Interviewer: The target is a DNA-binding HxlR family transcriptional regulator from Catenuloplanes: MTTQDAVDQLAASVFARHCTSRGILEDVAGKWGVLALAALNGGTYRFNALRRRVDGVSEKMLAQTLQALERDGLVRRDVQATIPPRVEYSLTPFGATVAGKVVELVELIQDEVDRRNVG

The starting antibody Fv, numbered sequentially along each chain, is: VH: EVQLVESGGGLVQPDGSLRLSCAVSGYYDINKFTMNWIRQTPGKGLEWVASVNPKGTTYYNPSVKGRITISRDGSKNTFYLQMNSLRAEDTAVYYCAKTKELLVFKFLDVWGQGTLVTVSS VL: DIQLTQSPSSLSASVGDRVTITCRASKSGSLGIPILINWYQQKPGRAPKLLIYATKHLKSGVPSRFSGSGSGTDFTLTISSLQPEDFATYYCQQFEGDVGTFGQGTKVEIK

The two are predicted to dock like this:
Amino acid sequence: MTTQDAVDQLAASVFARHCTSRGILEDVAGKWGVLALAALNGGTYRFNALRRRVDGVSEKMLAQTLQALERDGLVRRDVQATIPPRVEYSLTPFGATVAGKVVELVELIQDEVDRRNVG
Amino acid sequence: EVQLVESGGGLVQPDGSLRLSCAVSGYYDINKFTMNWIRQTPGKGLEWVASVNPKGTTYYNPSVKGRITISRDGSKNTFYLQMNSLRAEDTAVYYCAKTKELLVFKFLDVWGQGTLVTVSS
Amino acid sequence: DIQLTQSPSSLSASVGDRVTITCRASKSGSLGIPILINWYQQKPGRAPKLLIYATKHLKSGVPSRFSGSGSGTDFTLTISSLQPEDFATYYCQQFEGDVGTFGQGTKVEIK
């Protein structure tokens, strides 16, 4: 198996329409998934705090994003027994690993953009 | 690469005035990022002094409010710190430093080398 | 108004030592927003240099012996095996919006 064959097989598995890994990638790479994961990488948030941190997201879009990320095993949703009930969001261990890679990717892109603009 | 060069420091008497400049090179629109002034007294730590964001909103440390004004001039690619009614405790090295926003994170990614302000009696 | 207190103010260590510096915030982030701590290194006569942003993210080009951790009000910078070039002063820092706050610094000296 050549190095190009391994790369092709990896790309094909990610692009398979019904593959579990593609579904997770789509949720992570979505407009609000990247920002939500990055924010949660900094700690535990109540919903409205997370909405304030992710500027521009509607309540509905953030809720849908978090539900998808929870379903994917990246986000944990904890309901606190308070009055009214307090809902907190945090990353699972897998979610923290994914969020770290997302931050690394964005930093790489920003470093290149910065290099083009000054160089 | 973005580079910041401070100037305008020097010796000034108490109650005097001084204007510091932060010249920005390697960046085409300084109106799109937040600039900070940070000072450091000899042998002491860093103290945040002021910032101006892209909307032109300014923020100040309470210790300097009313005496210090931060501003910018996009036509000259320069930020300024106007310092009035100077006191001995204002003696410090003054840095300008750029806020980088990465996703939801903020940090100071580029610093100038600093300019010394000495307020002597 | 979040204040940052570093501990210790100074320390002496030998090359190869594990060094831990703490940064404590006077309160947790307002409105349920966690505090994120940035760490800077400063050598005499030089401007500060970013090491770590958002509590635990190592800035590219910074050696992997540096790491950051913490949550709530308690944060740490760790140097796993101190090198000669690591003798410097270290500062924690955070932003509330566009308002910054620094810790008082921790000087790391050769023993």

Designer: All structures and binding effects here are computed predictions that only experiments could confirm.

Interviewer: The first trial is heavy-chain T34S + light-chain K56N. Thr34 has no consistent target contact, while Lys56 hydrogen-bonds to target Asn41, including its backbone.

Designer: The modelled interaction gets much weaker, and no reliable pose emerges. Asparagine may be too short to reach Asn41, but the two mutations can't be separated.

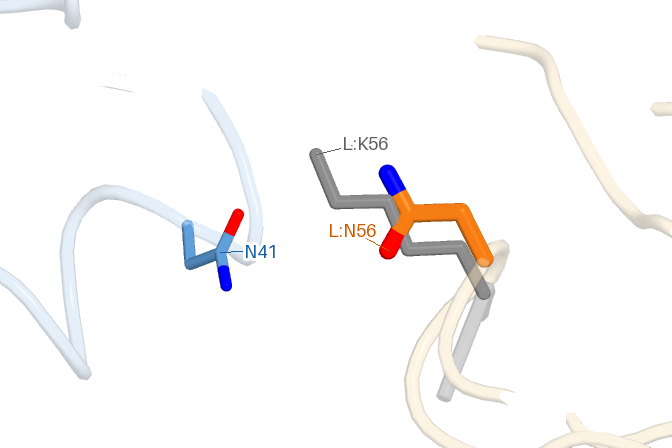
Light-chain K56N beside target Asn41, with the old side chain gray, the new one orange and the target blue. Each close-up shows one of several predicted models, with close polar atoms joined by dashes; the text follows the consensus of the predictions, so the two can differ.

Interviewer: What about heavy-chain G26P + light-chain P34T + L36Y? Gly26 grazes target Asn117 and Val118. In CDR-L1, Pro34 rests on target Gly43 and Tyr45, and Leu36 on Gly42.

Designer: Again the modelled interaction is much weaker, with no dependable placement. Adding one proline and removing another could reshape both loops.

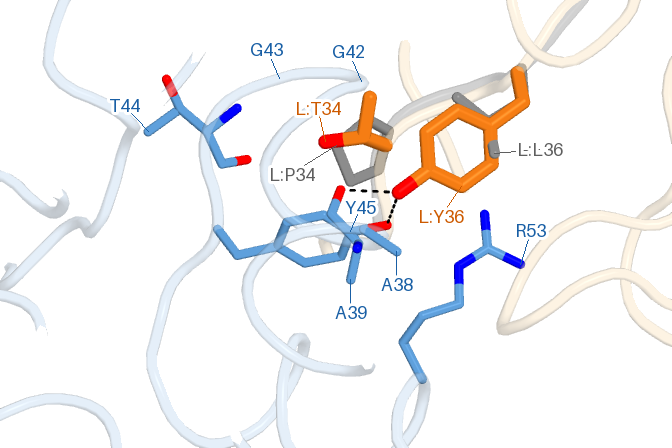
Light-chain P34T + L36Y near target Gly42, Gly43 and Tyr45.

Interviewer: Next is heavy-chain L103I + light-chain G32L + Y53R. Leu103, in CDR-H3, nestles against target Leu35, Ala38, Val103 and Val106. Gly32 skims the target around Tyr45. Framework Tyr53 contacts target Val103 and hydrogen-bonds to Glu107.

Designer: This gives a much weaker modelled interaction and no trustworthy pose. Two well-connected side chains change together, and either loss could matter.

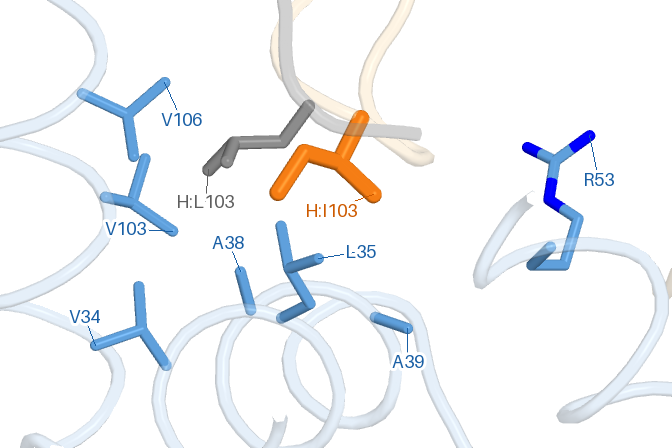
Heavy-chain L103I among target Leu35, Ala38, Val103 and Val106.

Interviewer: And light-chain I33L + L36N? Ile33 touches target Ala49, and Leu36 touches Gly42.

Designer: The modelled interaction weakens. Leu33 meets target Tyr45 and Arg53, and Asn36 hydrogen-bonds to the Gly42 backbone. But heavy-chain Leu103 loses target Leu35, and heavy-chain Phe105 loses Ala38 and Val103. The new bond probably can't repay that hydrophobic packing.

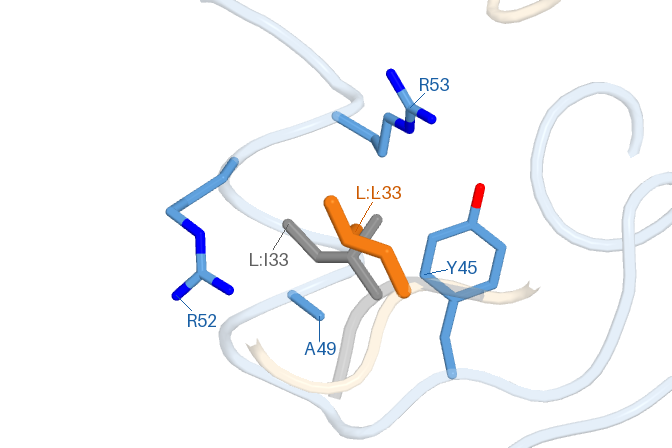
Light-chain I33L near target Tyr45, Ala49 and Arg53.

Interviewer: Now light-chain L31D + L58I. Leu31 lies against target Arg52 and bonds to it through its own backbone. Leu58 only brushes target Glu107.

Designer: The modelled interaction gets stronger, making this the incumbent. Asp31 keeps the backbone hydrogen bond, and Ile58 stays peripheral. A negative charge plausibly suits the arginine's surroundings better than leucine, though no salt bridge appears here and neither mutation is tested alone.

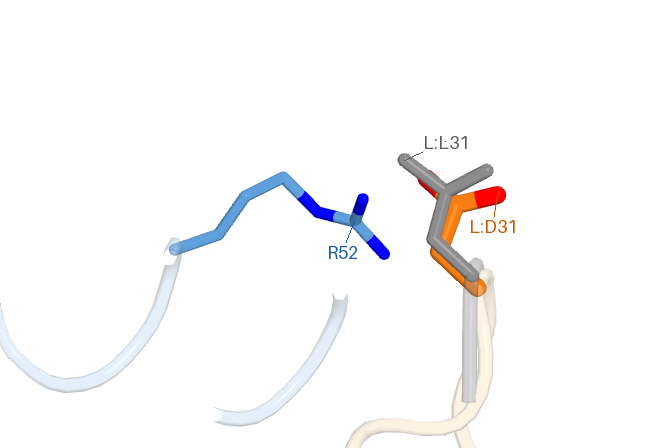
Light-chain L31D beside target Arg52.

Interviewer: On that incumbent, take heavy-chain F33Y + K100R + light-chain H57Y. Phe33 has no regular contact, and Lys100 forms a salt bridge with target Asp114. His57 hydrogen-bonds to target Asn41 and touches Val103.

Designer: The result is a weaker modelled interaction. Arg100 pairs with both target Asp111 and Asp114, Tyr57 keeps histidine's partners and adds Gly100, and Tyr33 stays out of contact. However, heavy-chain Leu103 loses target Leu35, and light-chain Lys56 loses its backbone bond to Asn41. Those losses may outweigh the extra salt bridge.

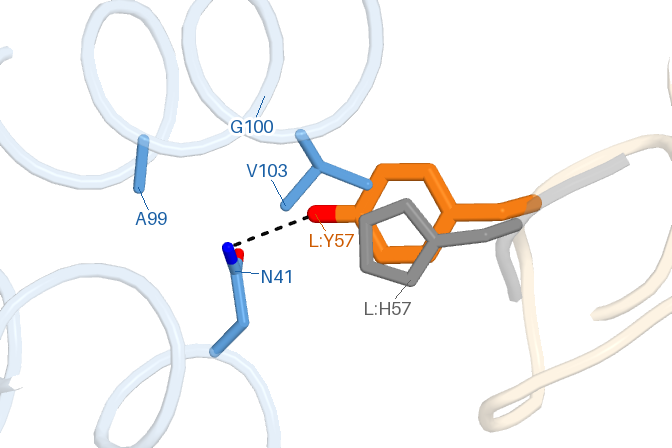
Light-chain H57Y with target Asn41, Gly100 and Val103.

Interviewer: How about heavy-chain Y27R + light-chain D31Y + Y53H? Tyr27 touches target Gly119, Asp31 bonds to Arg52, and Tyr53 engages Val103 and Glu107.

Designer: The modelled interaction becomes much weaker, and the pose is too uncertain to read. Losing Asp31's charge or Tyr53's hydroxyl could contribute.

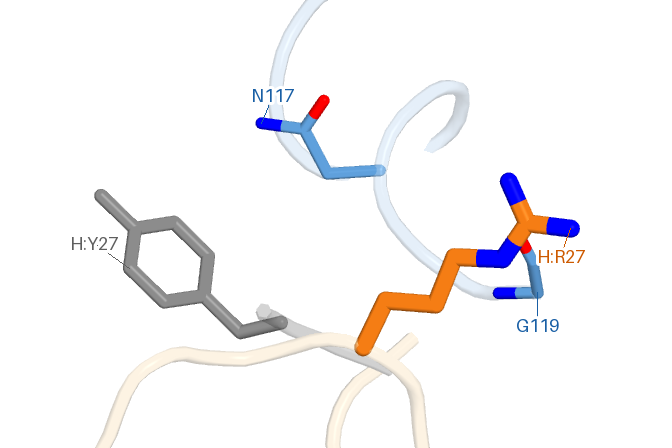
Heavy-chain Y27R near target Asn117 and Gly119.

Interviewer: Then comes heavy-chain G26Q + V104D. Gly26 just reaches target Gly119, while Val104 sits against Ala38, Ala39 and Arg53.

Designer: That leaves the modelled interaction much weaker. Gln26 makes no lasting contact. Asp104 gains a salt bridge with target Arg53 but leaves both alanines, and heavy-chain Leu103 loses target Leu35 and Val103. A charge in this nonpolar patch likely costs more, in shed water and lost packing, than the bridge returns.

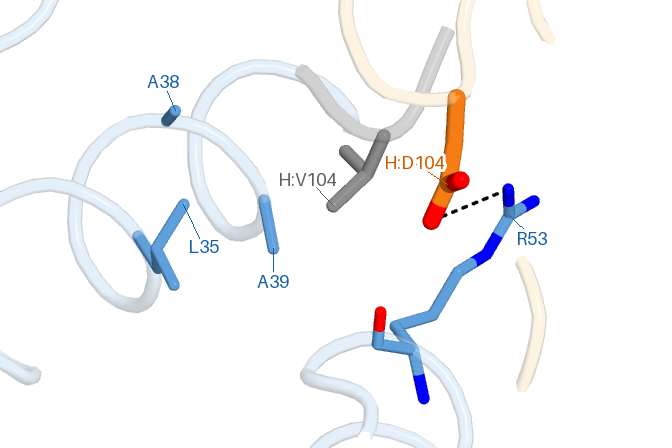
Heavy-chain V104D near target Ala38, Ala39 and Arg53.

Interviewer: What happens with heavy-chain L102N + light-chain Y53E? Leu102 lies along target Val106, Glu107 and Gln110, and Tyr53 shares Glu107 and touches Val103.

Designer: A much weaker modelled interaction follows. Asn102 only grazes target Gln110, and Glu53 puts a negative charge next to target Glu107. Lost hydrophobic cover and charge repulsion are both plausible causes.

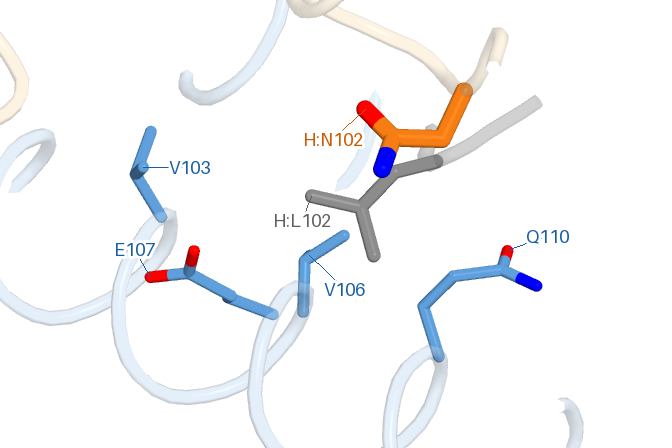
Heavy-chain L102N beside target Val106, Glu107 and Gln110.

Interviewer: Consider heavy-chain K100S alone, replacing the lysine that pairs with target Asp114.

Designer: The modelled interaction is essentially unchanged, so the incumbent stays. Ser100 has no stable contact. The salt bridge apparently adds little, perhaps because water competes for both charges.

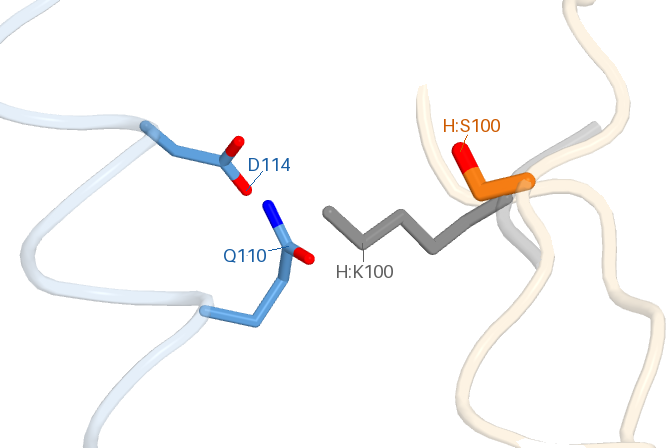
Heavy-chain K100S near target Gln110 and Asp114.

Interviewer: And light-chain L36Y by itself, where leucine touches target Gly42?

Designer: Here the modelled interaction gets weaker. Tyr36 keeps Gly42 and adds a hydrogen bond to target Tyr45. Yet heavy-chain Leu103 loses target Leu35 and Val103, and light-chain Lys56 loses its backbone bond to Asn41. The larger ring may nudge the antibody out of its fit.

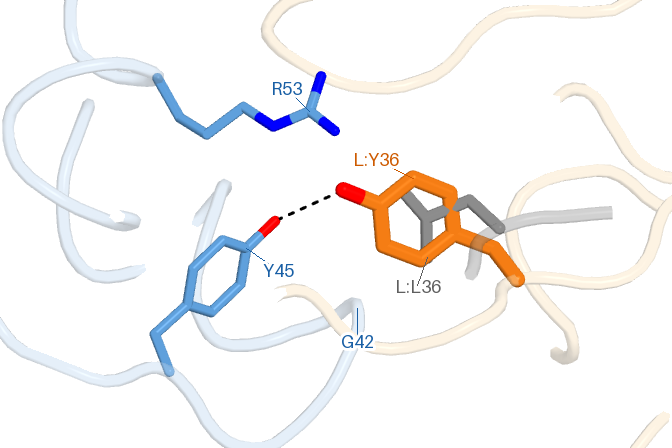
Light-chain L36Y with target Gly42 and Tyr45.

Interviewer: Next, heavy-chain E101K + light-chain G32D + H57Y. Glu101 brushes target Gln110, and Gly32 skims Thr44, Tyr45 and Ala49. His57 contacts target Asn41 and Val103.

Designer: The modelled interaction strengthens, and this becomes the incumbent. Asp32 forms salt bridges with target Arg46 and Arg86, Tyr57 preserves histidine's contacts, and Lys101 remains marginal. Heavy-chain Leu103 adds target Val34, while heavy-chain Val104 adds Leu35 and Val54. Charge matching and fuller packing could both help. H57Y also appeared in a weaker design, so its own effect is unresolved.

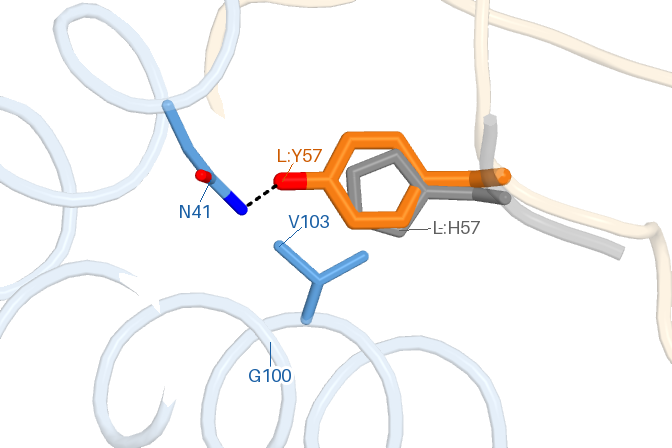
Light-chain H57Y beside target Asn41 and Val103.

Interviewer: From there, light-chain S30P changes a serine with no consistent target contact.

Designer: The modelled interaction grows stronger, giving a new incumbent. Pro30 rests against target Arg52. Light-chain Asp31 gains target Ala49 and light-chain Ile33 gains Tyr45 and Arg53, although light-chain Asp32 loses its bridge to Arg46. Proline restricts the backbone, so it may hold CDR-L1 in a shape that suits this surface.

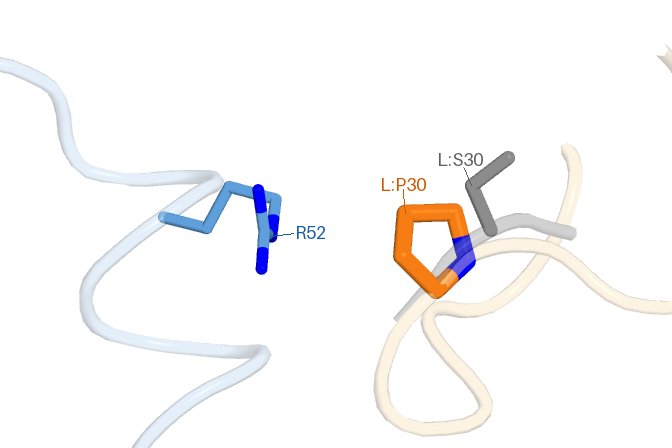
Light-chain S30P beside target Arg52.

Interviewer: What of heavy-chain Y28S + light-chain K56N? Tyr28 hydrogen-bonds to target Asp114, and Lys56 to Asn41.

Designer: The modelled interaction comes out weaker. Ser28 loses contact, Asn56 hardly reaches target Asn41, and heavy-chain Val104 lets go of target Leu35 and Val54. Both replacements seem too short to keep their bonds. Both designs containing K56N fare worse, but neither isolates it.

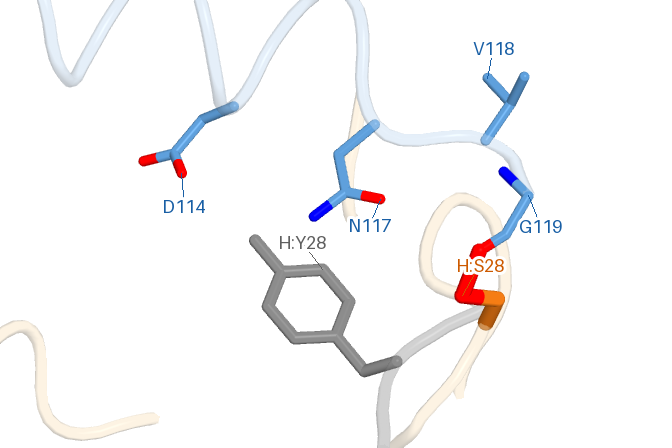
Heavy-chain Y28S near target Asp114, Asn117 and Val118.

Interviewer: Take heavy-chain V104F. Valine now contacts target Leu35, Ala38, Ala39, Arg53 and Val54.

Designer: The modelled interaction gets much weaker. Phe104 touches the same residues, but neighbouring heavy-chain Leu103 loses target Val34 and Leu35. The ring probably crowds a space that fits valine. Together with the aspartate result, this suggests the site needs something both small and nonpolar.

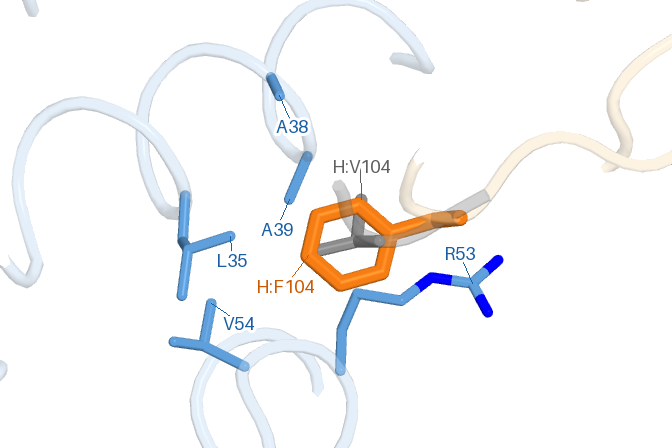
Heavy-chain V104F among target Leu35, Ala38, Ala39, Arg53 and Val54.

Interviewer: And heavy-chain K100T? In this incumbent, Lys100 touches target Gln110 and pairs with Asp114.

Designer: The modelled interaction holds about level, and the incumbent stays. Thr100 makes no regular contact, and light-chain Lys59 loses its salt bridges to target Glu107 and Asp111. As with serine, charge pairing along this acidic stretch looks dispensable.

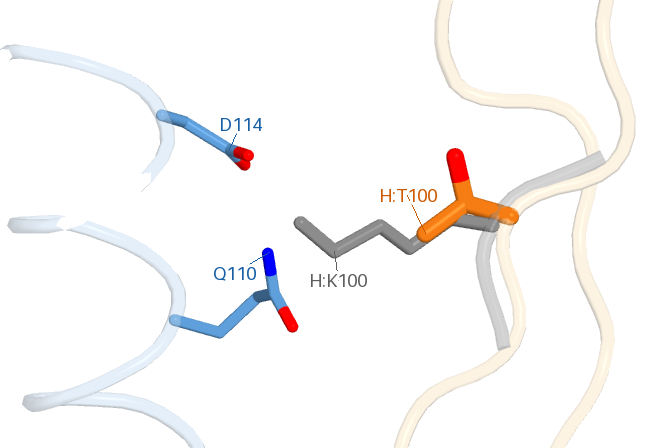
Heavy-chain K100T near target Gln110 and Asp114.

Interviewer: Which design is best overall?

Designer: The one carrying heavy-chain E101K and light-chain S30P + L31D + G32D + H57Y + L58I. Its modelled interaction is much stronger than the starting design's, and its interface is predicted with confidence: VH: EVQLVESGGGLVQPDGSLRLSCAVSGYYDINKFTMNWIRQTPGKGLEWVASVNPKGTTYYNPSVKGRITISRDGSKNTFYLQMNSLRAEDTAVYYCAKTKKLLVFKFLDVWGQGTLVTVSS VL: DIQLTQSPSSLSASVGDRVTITCRASKSGPDDIPILINWYQQKPGRAPKLLIYATKYIKSGVPSRFSGSGSGTDFTLTISSLQPEDFATYYCQQFEGDVGTFGQGTKVEIK

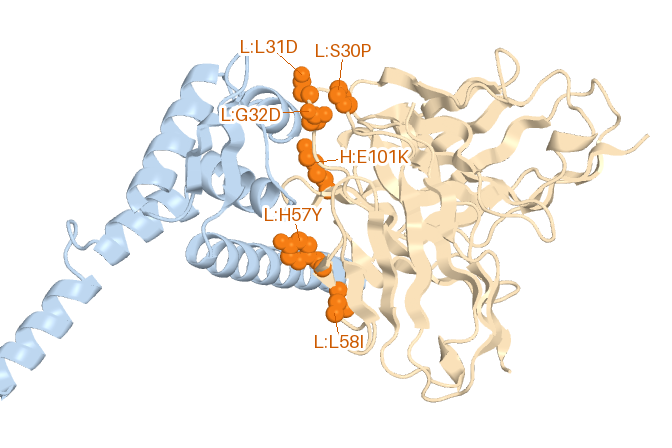
The final complex, with the target pale blue, the binder pale orange and side chains that differ from the start as orange spheres.

Interviewer: So what does this target want from a binder?

Designer: The predictions favor a snug hydrophobic centre. Heavy-chain Leu102, Leu103, Val104 and Phe105 cover the target helices around Leu35, Ala38, Val103 and Val106, with position 104 kept small and nonpolar.

Beside that, they favor a proline and acidic side chains in CDR-L1, facing the target's arginines. In the final model, light-chain Pro30 touches target Arg52, light-chain Asp31 forms a salt bridge with it, and light-chain Asp32 pairs with target Arg86. They also favor keeping light-chain Leu36, Tyr53 against target Val103 and Glu107, and the long light-chain Lys56 reaching target Asn41, though the evidence for the last two comes from combined mutations. Heavy-chain position 100 tolerates serine or threonine.

They argue against bulk or negative charge at heavy-chain 104, an acid beside target Glu107, and any new hydrogen bond or salt bridge that comes at the expense of the central packing.